# Redesigning a Helical Minibinder Against a Trm112 Family Protein

The most distinctive residue of this site is an aspartate: an acidic side chain at the edge of a surface made largely of leucine, isoleucine, valine and proline. It belongs to a Trm112 family protein from *Wenzhouxiangella* sp. XN201, the target here. A binder for this site must therefore cover a broad nonpolar surface while answering a local negative charge.

Target sequence: MPDPLLDILVCPVSHEPLRPLEKRRLKALNQRIDSGDVQYVDHSDVTETARDALITRDDKVIYLVFDGIPVLLPDRGIGTTQFTDPL

Starting binder sequence: SDEREELYRIFRELARRAVRRYGPDYGDPDELIDRLAELAMDVFEEEPDPALGVTRAFTLLIQILAARQ

Structure prediction before any mutation:
């Protein structure tokens, strides 16, 4: 269910505006999560795939959304620079 | 005001989702949900930038509930 507040959220670290990660890129992210190839910014492994995600407007950081809850914790960002083959 | 009441309902729904996913197995969940929504409103109202305020309220709710795991 769309949530009107999700449109105005910002990154908890950089304050960059967040936008939904498009479906094709989310599918690619989930495939890499399933392969064990994705880490949060604190270098821990991402182990759960998500049906939604948000990305900063500058494409630098992704935050997963579980059950309509964006996990906007500084140490639970997913840096896009870890991907040598961009999403 | 109607705008404040609508924002409270939104924070309450987010609190409900967060308690369902992360919350304790004990106690009255409705009481916890209400208290978290009130806290989120307090955090939002202290921040002059509405977008940052919403984000900080969301972050606080998750931090509180995730620390109980």

The aspartate is the target's Asp67. In the starting model it and the target's Glu48 formed a salt bridge with Arg21 on helix 1 of the binder. Helix 1 also placed Ile10 against the target's Leu5, and Arg17 beside Gly68 and Ile69. Helix 3 supplied most of the remaining interface. Its Leu52, Val54, Thr55, Phe58, Thr59, Ile62 and Gln63 ran along the target from His15, past Leu5, Leu9, Val10 and Pro12, to the stretch from Ile69 to Leu73.

Structures and outcomes alike were computed, not measured: they are a model's predictions, with binding judged from how favorably the model rated each interface. Each design below carried one replacement and was compared with the best design so far, called the reference. The starting binder was the first reference.

## 1. p.Leu52Val

The first replacement was p.Leu52Val, predicted to be a probably neutral change; the reference stayed as it was. Position 52 lies on helix 3 of the binder, where leucine rested against the target's His15. The shorter valine kept that contact. Both side chains are nonpolar, which may be why the exchange made so little difference: the modelled contact with His15 did not seem to need leucine's extra length.

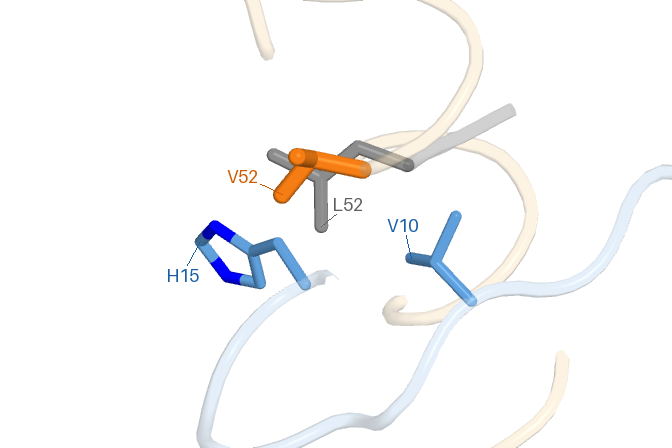
Close-up of p.Leu52Val, with the old side chain in gray, the new one in orange, and the target's Val10 and His15 in blue. In every panel, a dashed line is a polar contact in that particular model; a bond that most other predictions lack is treated as absent in the text.

## 2. p.Phe58Pro

Introducing p.Phe58Pro was predicted to leave binding to the target intact, and the reference was kept. On helix 3, the binder's Phe58 had touched the target's Leu5, Leu9, Pro70 and Leu72. Proline retained only the contact with Pro70. Nearby, the binder's Arg17 gained contact with Gly68, while Val54 exchanged Leu9 for Ile8 and Ile62 lost Leu73. Losing so large an aromatic side chain might have been expected to cost more, and these contacts do not explain why it did not.

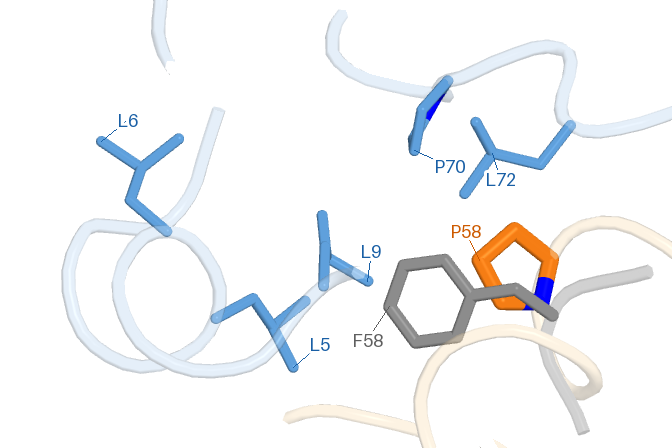
Close-up of p.Phe58Pro, with the target's Leu5, Leu6, Leu9, Pro70 and Leu72.

## 3. p.Leu14Met

The predicted verdict on p.Leu14Met was improved binding, by a large margin, and this design became the new reference. Position 14 sits on helix 1 of the binder. Leucine there had come only marginally close to the target's Gly68, whereas methionine lay against Ile69 and Pro70. Ile10 also gained contact with the target's Pro4, and Val54 with Ile8, though Phe58 lost Leu72. A plausible reason for the gain is that methionine's long, flexible, nonpolar side chain covered nonpolar target surface that leucine had left largely untouched.

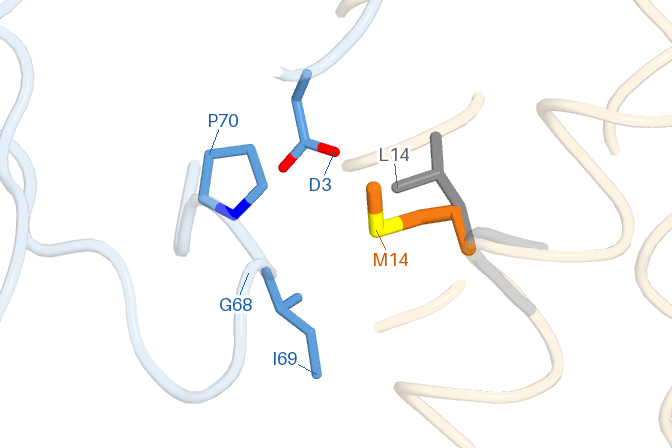
Close-up of p.Leu14Met, with the target's Asp3, Gly68, Ile69 and Pro70.

## 4. p.Ala51Leu

Should p.Ala51Leu have been adopted, the target was predicted to be held much more weakly, so the reference, now carrying Met14, was retained. Ala51 lies on helix 3, where its small side chain met the target's Ile8. With leucine in its place, the model could not settle on a reliable arrangement of the two proteins, so no new contacts can be read. Leucine is as nonpolar as the surface it faced, so size is the likelier difficulty: the space beside Ile8 may have been too tight for the larger side chain.

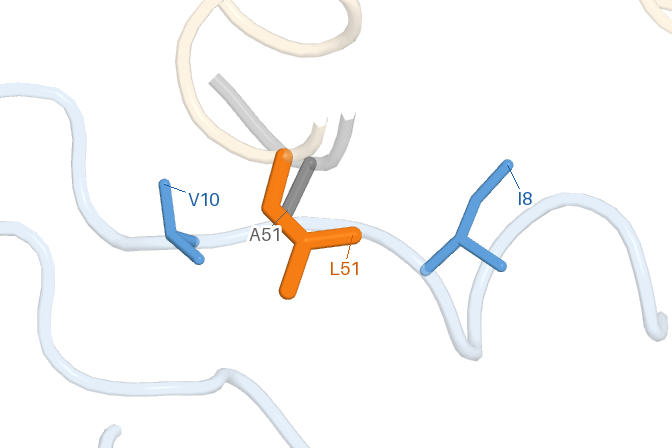
Close-up of p.Ala51Leu, with the target's Ile8 and Val10.

## 5. p.Ile62Leu

Predicted binding to the target under p.Ile62Leu was improved, and the replacement was carried forward into a new reference. Ile62, on helix 3 of the binder, had touched the target's Ile69, Val71 and Leu73. Leucine kept Val71 and Leu73 but gave up Ile69, while the neighboring Phe58 regained Leu72. The two side chains have the same size and the same nonpolar character, differing only in where they branch. The contacts, with one lost and one gained, do not fully account for the improvement.

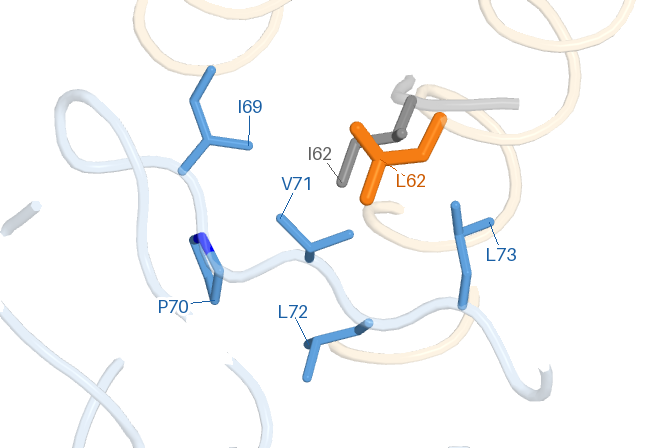
Close-up of p.Ile62Leu, with the target's Ile69, Pro70, Val71, Leu72 and Leu73.

## 6. p.Thr59Arg

The next replacement, p.Thr59Arg, was probably a much worse binder by prediction, and the reference did not change. Thr59 sits on helix 3, and its side chain formed a hydrogen bond to the backbone of the target's Leu72. Arginine lost that bond and instead lay against Pro74. Arginine can form hydrogen bonds too, but it is far larger than threonine and carries a charge. The likely cost was the loss of a compact polar contact in exchange for a bulky charged group among mostly nonpolar neighbors.

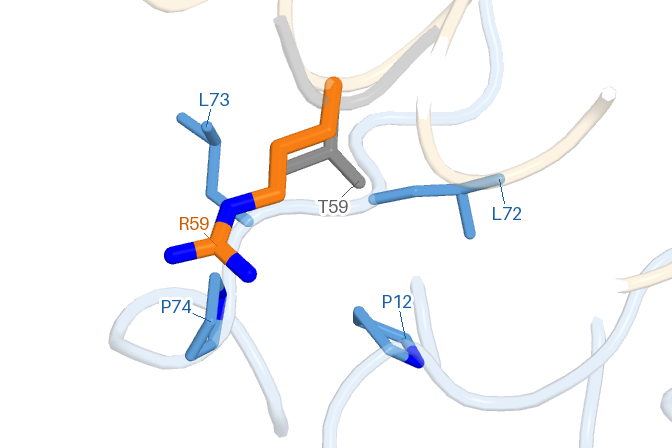
Close-up of p.Thr59Arg, with the target's Pro12, Leu72, Leu73 and Pro74.

## 7. p.Arg68Leu

Introducing p.Arg68Leu was predicted to raise binding to the target, and the design became the new reference. Position 68 is near the end of helix 3, one residue short of the binder's C-terminus. Neither the original arginine nor the new leucine made a lasting contact with the target. The replacement removed a positive charge and added a nonpolar side chain, but the contacts give no reason for the gain. It should not be read as evidence of a new attachment point on the target.

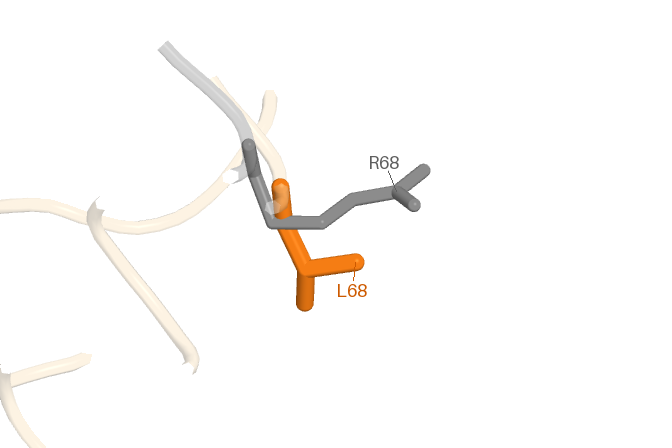
Close-up of p.Arg68Leu, where no target residue is close enough to be drawn.

## 8. p.Asp2Pro

The predicted verdict on p.Asp2Pro was unchanged binding, and the reference, now with Met14, Leu62 and Leu68, was kept. Asp2 belongs to the loop at the binder's N-terminus, ahead of helix 1. It made no steady contact with the target, and neither did proline. Removing a negative charge this far from the interface would be expected to matter little, which agrees with the prediction.

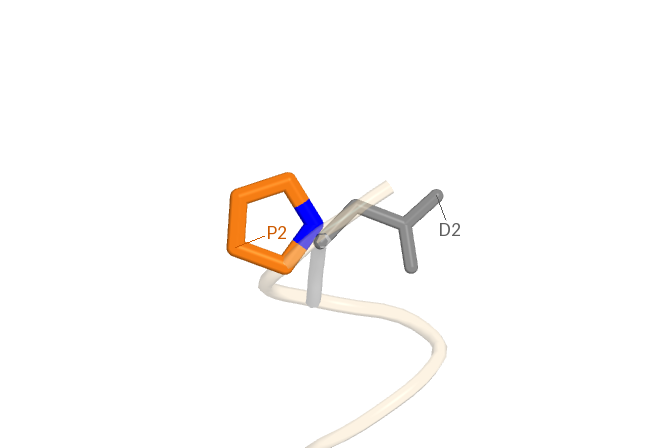
Close-up of p.Asp2Pro, where no target residue is close enough to be drawn.

## 9. p.Arg17Trp

Should p.Arg17Trp have been adopted, the target was predicted to be held much more weakly; the reference therefore stood. In that reference, Arg17 on helix 1 lay against the target's Met1 and Ile69. Its hydrogen bond to the backbone of Gly68, present in the starting model, was no longer among the contacts. With tryptophan, the model gave no dependable placement of the complex, so the fate of these contacts is unknown. Tryptophan removed the positive charge and introduced a broad, rigid aromatic ring, and either change may have been at fault.

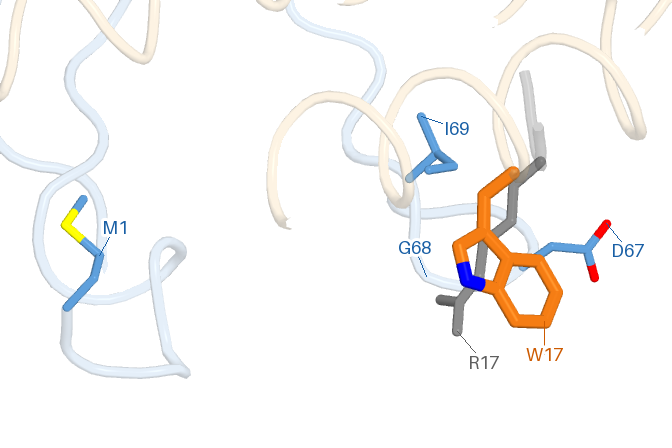
Close-up of p.Arg17Trp, with the target's Met1, Asp67, Gly68 and Ile69.

## 10. p.Leu62Phe

Predicted binding to the target under p.Leu62Phe was severely impaired, and Leu62 remained in the reference. From helix 3, that leucine touched the target's Val71 and Leu73. Phenylalanine kept both and added Ile69 and Pro70, so its own contacts increased. Its neighbors on helix 1 fared differently: Met14 lost Pro70, while Arg21 and Tyr22 both lost Ile69. The larger aromatic ring probably took up room at the expense of these contacts. A longer list of contacts for one residue did not mean a better interface overall.

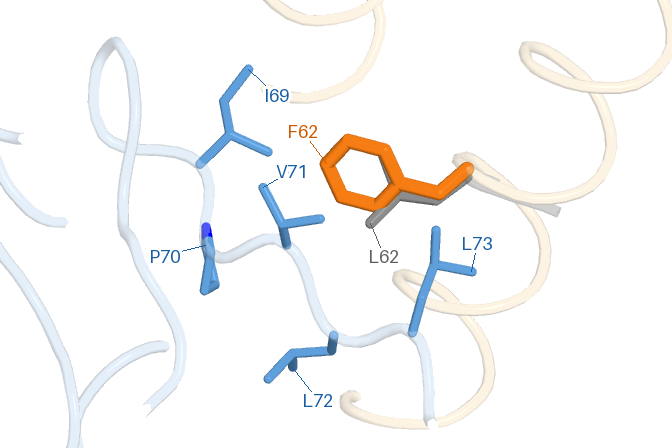
Close-up of p.Leu62Phe, with the target's Ile69, Pro70, Val71, Leu72 and Leu73.

## 11. p.Phe58Leu

The replacement p.Phe58Leu was probably a neutral change by prediction, and the reference was unaltered. Here Phe58 on helix 3 touched the target's Leu9, Pro70 and Leu72. Leucine lost Leu9 and stayed only loosely near the other two, while the binder's Thr55 gained contact with Leu72. Leucine is smaller but still nonpolar, and the new Thr55 contact may have offset part of the loss. As with proline at this position, the aromatic ring was not essential to the predicted binding.

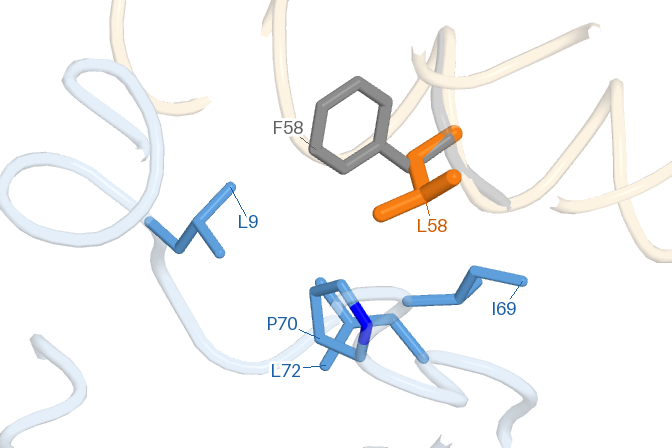
Close-up of p.Phe58Leu, with the target's Leu9, Ile69, Pro70 and Leu72.

## 12. p.Ala18Val

Introducing p.Ala18Val was predicted to leave binding to the target intact, so alanine was kept in the reference. Ala18, on helix 1, was only at the fringe of contact with the target's Ile69, and valine made that contact firm. Around it, Arg17 regained its hydrogen bond to the backbone of Gly68 and Leu62 gained Leu72, but Tyr22 lost Ile69. Valine is a modest, nonpolar enlargement that suits an isoleucine neighbor. Even so, the added contacts brought no clear predicted benefit.

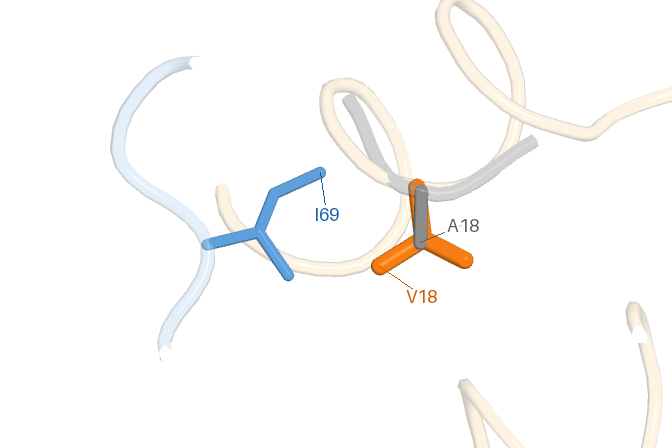
Close-up of p.Ala18Val, with the target's Ile69.

## 13. p.Gln63Glu

The predicted verdict on p.Gln63Glu was unchanged binding, and the reference was not replaced. Gln63 lies on helix 3 at the margin of the interface, with only a slight contact to the target's Leu73. Glutamate was similarly peripheral, passing near Leu73 and Pro74. The two side chains are close in size, but glutamate adds a negative charge. With so little contact on either side of the exchange, that charge probably had little to act on.

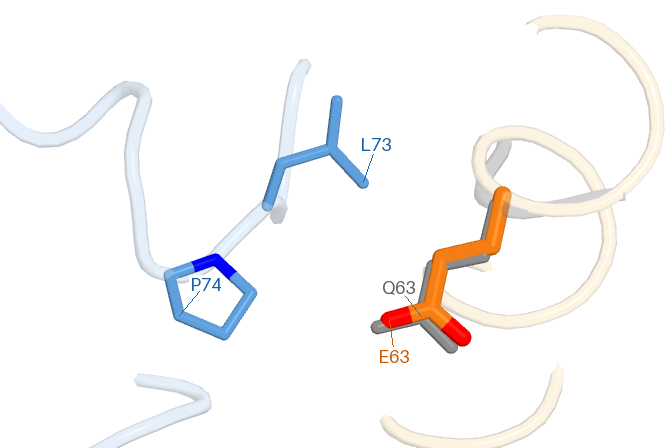
Close-up of p.Gln63Glu, with the target's Leu73 and Pro74.

## 14. p.Ala18Lys

Should p.Ala18Lys have been adopted, the target was predicted to be held far more weakly, and the reference again kept alanine. This was the same helix 1 position, beside the target's Ile69, where valine had been tolerated. With lysine, the model found no trustworthy arrangement of the complex, so its contacts cannot be described. Lysine is long and positively charged, and a likely reason for the loss is that this part of the interface had no good place for such a side chain next to a nonpolar isoleucine.

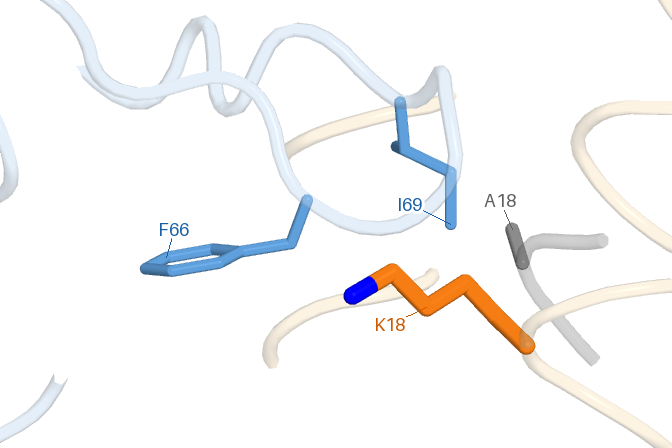
Close-up of p.Ala18Lys, with the variant laid onto the earlier design's pose and the target's Phe66 and Ile69 drawn.

## 15. p.Leu52Met

Predicted binding to the target under p.Leu52Met was preserved, with no change of reference. Leu52 on helix 3 rested against the target's His15, and methionine did the same. Methionine is more flexible than leucine but equally suited to a nonpolar contact, which probably explains the even result. Together with the earlier valine, it suggests that this position accepts several nonpolar shapes.

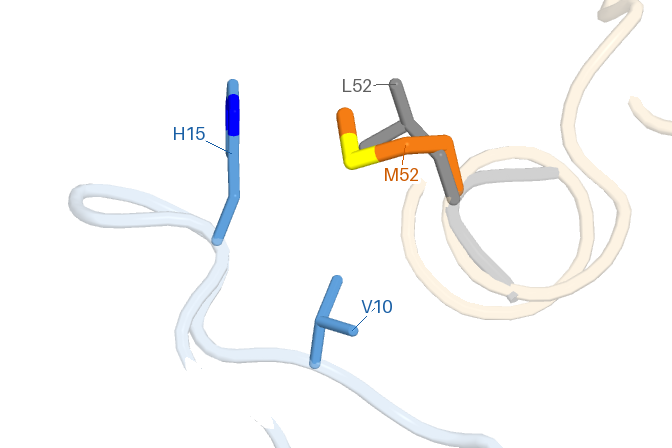
Close-up of p.Leu52Met, with the target's Val10 and His15.

## 16. p.Thr59Ile

The replacement p.Thr59Ile was probably a much worse binder by prediction, and Thr59 stayed in the reference. Isoleucine could not reproduce the hydrogen bond from threonine's side chain to the backbone of the target's Leu72, though it did touch Leu72 and Pro12. Phe11 gained Leu5, but Met14 lost Pro70, and Arg21 and Tyr22 lost Ile69. The missing hydrogen bond is the likeliest reason, since nonpolar contact at the same place did not make up for it.

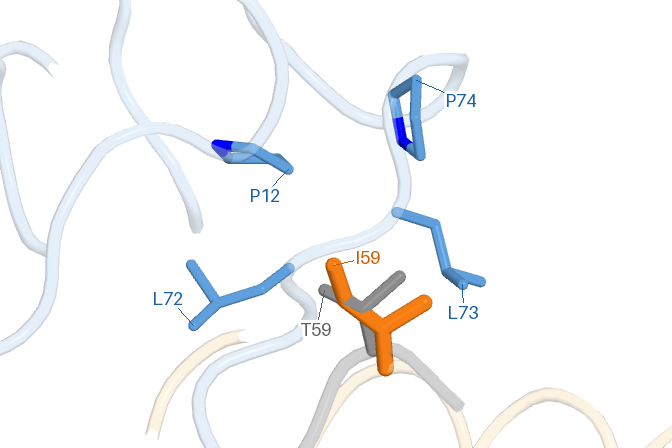
Close-up of p.Thr59Ile, with the target's Pro12, Leu72, Leu73 and Pro74.

## 17. p.Arg17Lys

Introducing p.Arg17Lys was predicted to leave binding to the target intact, and the reference kept arginine. On helix 1, Arg17 touched the target's Met1 and Ile69; lysine held on to Ile69 but lost Met1. Both side chains are long, flexible and positively charged, unlike the tryptophan tried here earlier. That shared character probably explains why lysine could stand in for arginine despite the lost contact.

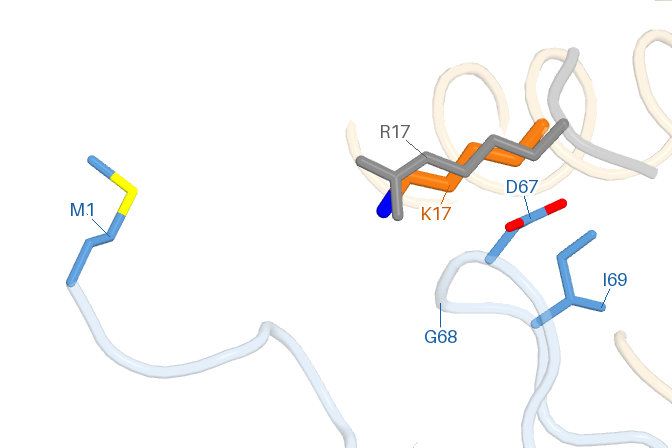
Close-up of p.Arg17Lys, with the target's Met1, Asp67, Gly68 and Ile69.

## 18. p.Leu62Gly

The predicted verdict on p.Leu62Gly was strongly reduced binding, and the reference retained leucine. Glycine has no side chain to replace the one that had touched the target's Val71 and Leu73 from helix 3, and only a faint contact with Leu73 remained. Met14 also lost Pro70, and Arg21 and Tyr22 lost Ile69. Loss of the nonpolar side chain is the probable cause, with the effect reaching helix 1 as well.

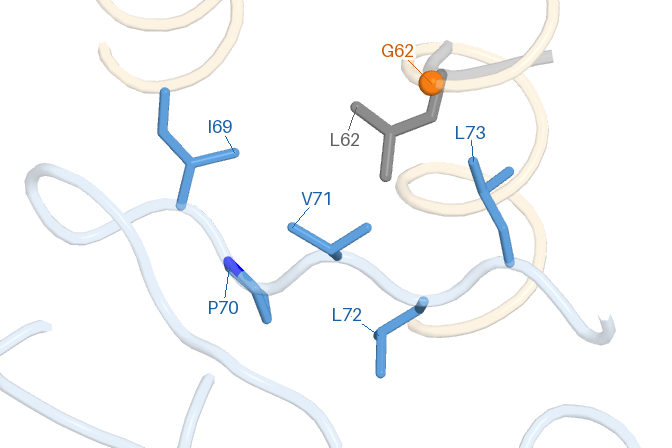
Close-up of p.Leu62Gly, with the target's Ile69, Pro70, Val71, Leu72 and Leu73.

## The final design

The best design overall was the reference carrying p.Leu14Met, p.Ile62Leu and p.Arg68Leu. It was predicted to bind far better than the starting binder, and the model was confident of its interface.

Final binder sequence: SDEREELYRIFREMARRAVRRYGPDYGDPDELIDRLAELAMDVFEEEPDPALGVTRAFTLLLQILAALQ

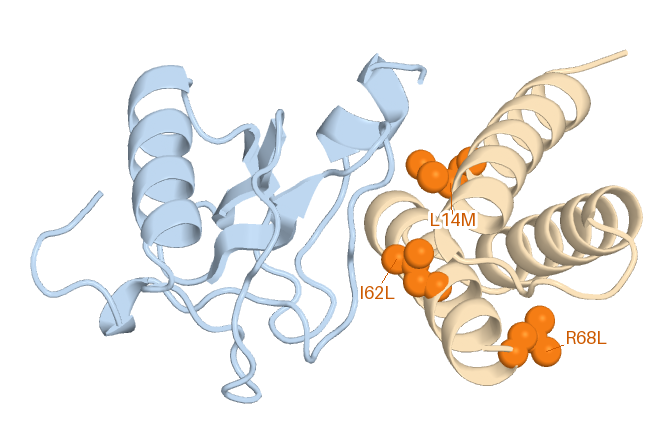
The whole final complex, with the target in pale blue, the binder in pale orange, and the side chains that differ from the start shown as orange spheres.

## What this target wants from a binder

The predictions favor two helices that share the work. On helix 1, position 14 favored methionine over leucine, giving nonpolar cover to the target's Ile69 and Pro70. Position 17 accepted arginine or lysine but not tryptophan, so a long, positively charged side chain is the safer choice. Position 18 tolerated alanine or valine beside Ile69, but not lysine.

On helix 3, position 59 called for threonine, whose side chain bonds to the backbone of Leu72; neither a larger charged residue nor a purely nonpolar one replaced it. Position 62 favored leucine against Val71 and Leu73. Isoleucine was somewhat less favorable, while phenylalanine and glycine were both costly. Position 51 favored a small alanine near Ile8 over leucine.

Other positions were more forgiving. Leucine, valine and methionine served equally well at position 52 against His15, and position 58 tolerated phenylalanine, leucine and proline. Gln63 could become glutamate without clear effect. The benefit of Leu68 remains unexplained, because it touched nothing on the target.

Arg21, paired with the target's Glu48 and Asp67, and Thr55, bonded to the backbone of Val10, appear valuable from their contacts, as do the nonpolar Ile10 and Val54 near Leu5. None of these was varied, so their importance is inferred. The predictions favor keeping them, matching side-chain size closely at the tight positions, and avoiding added bulk, or charge beside Ile69 at position 18, even where a replacement seems to promise more contact.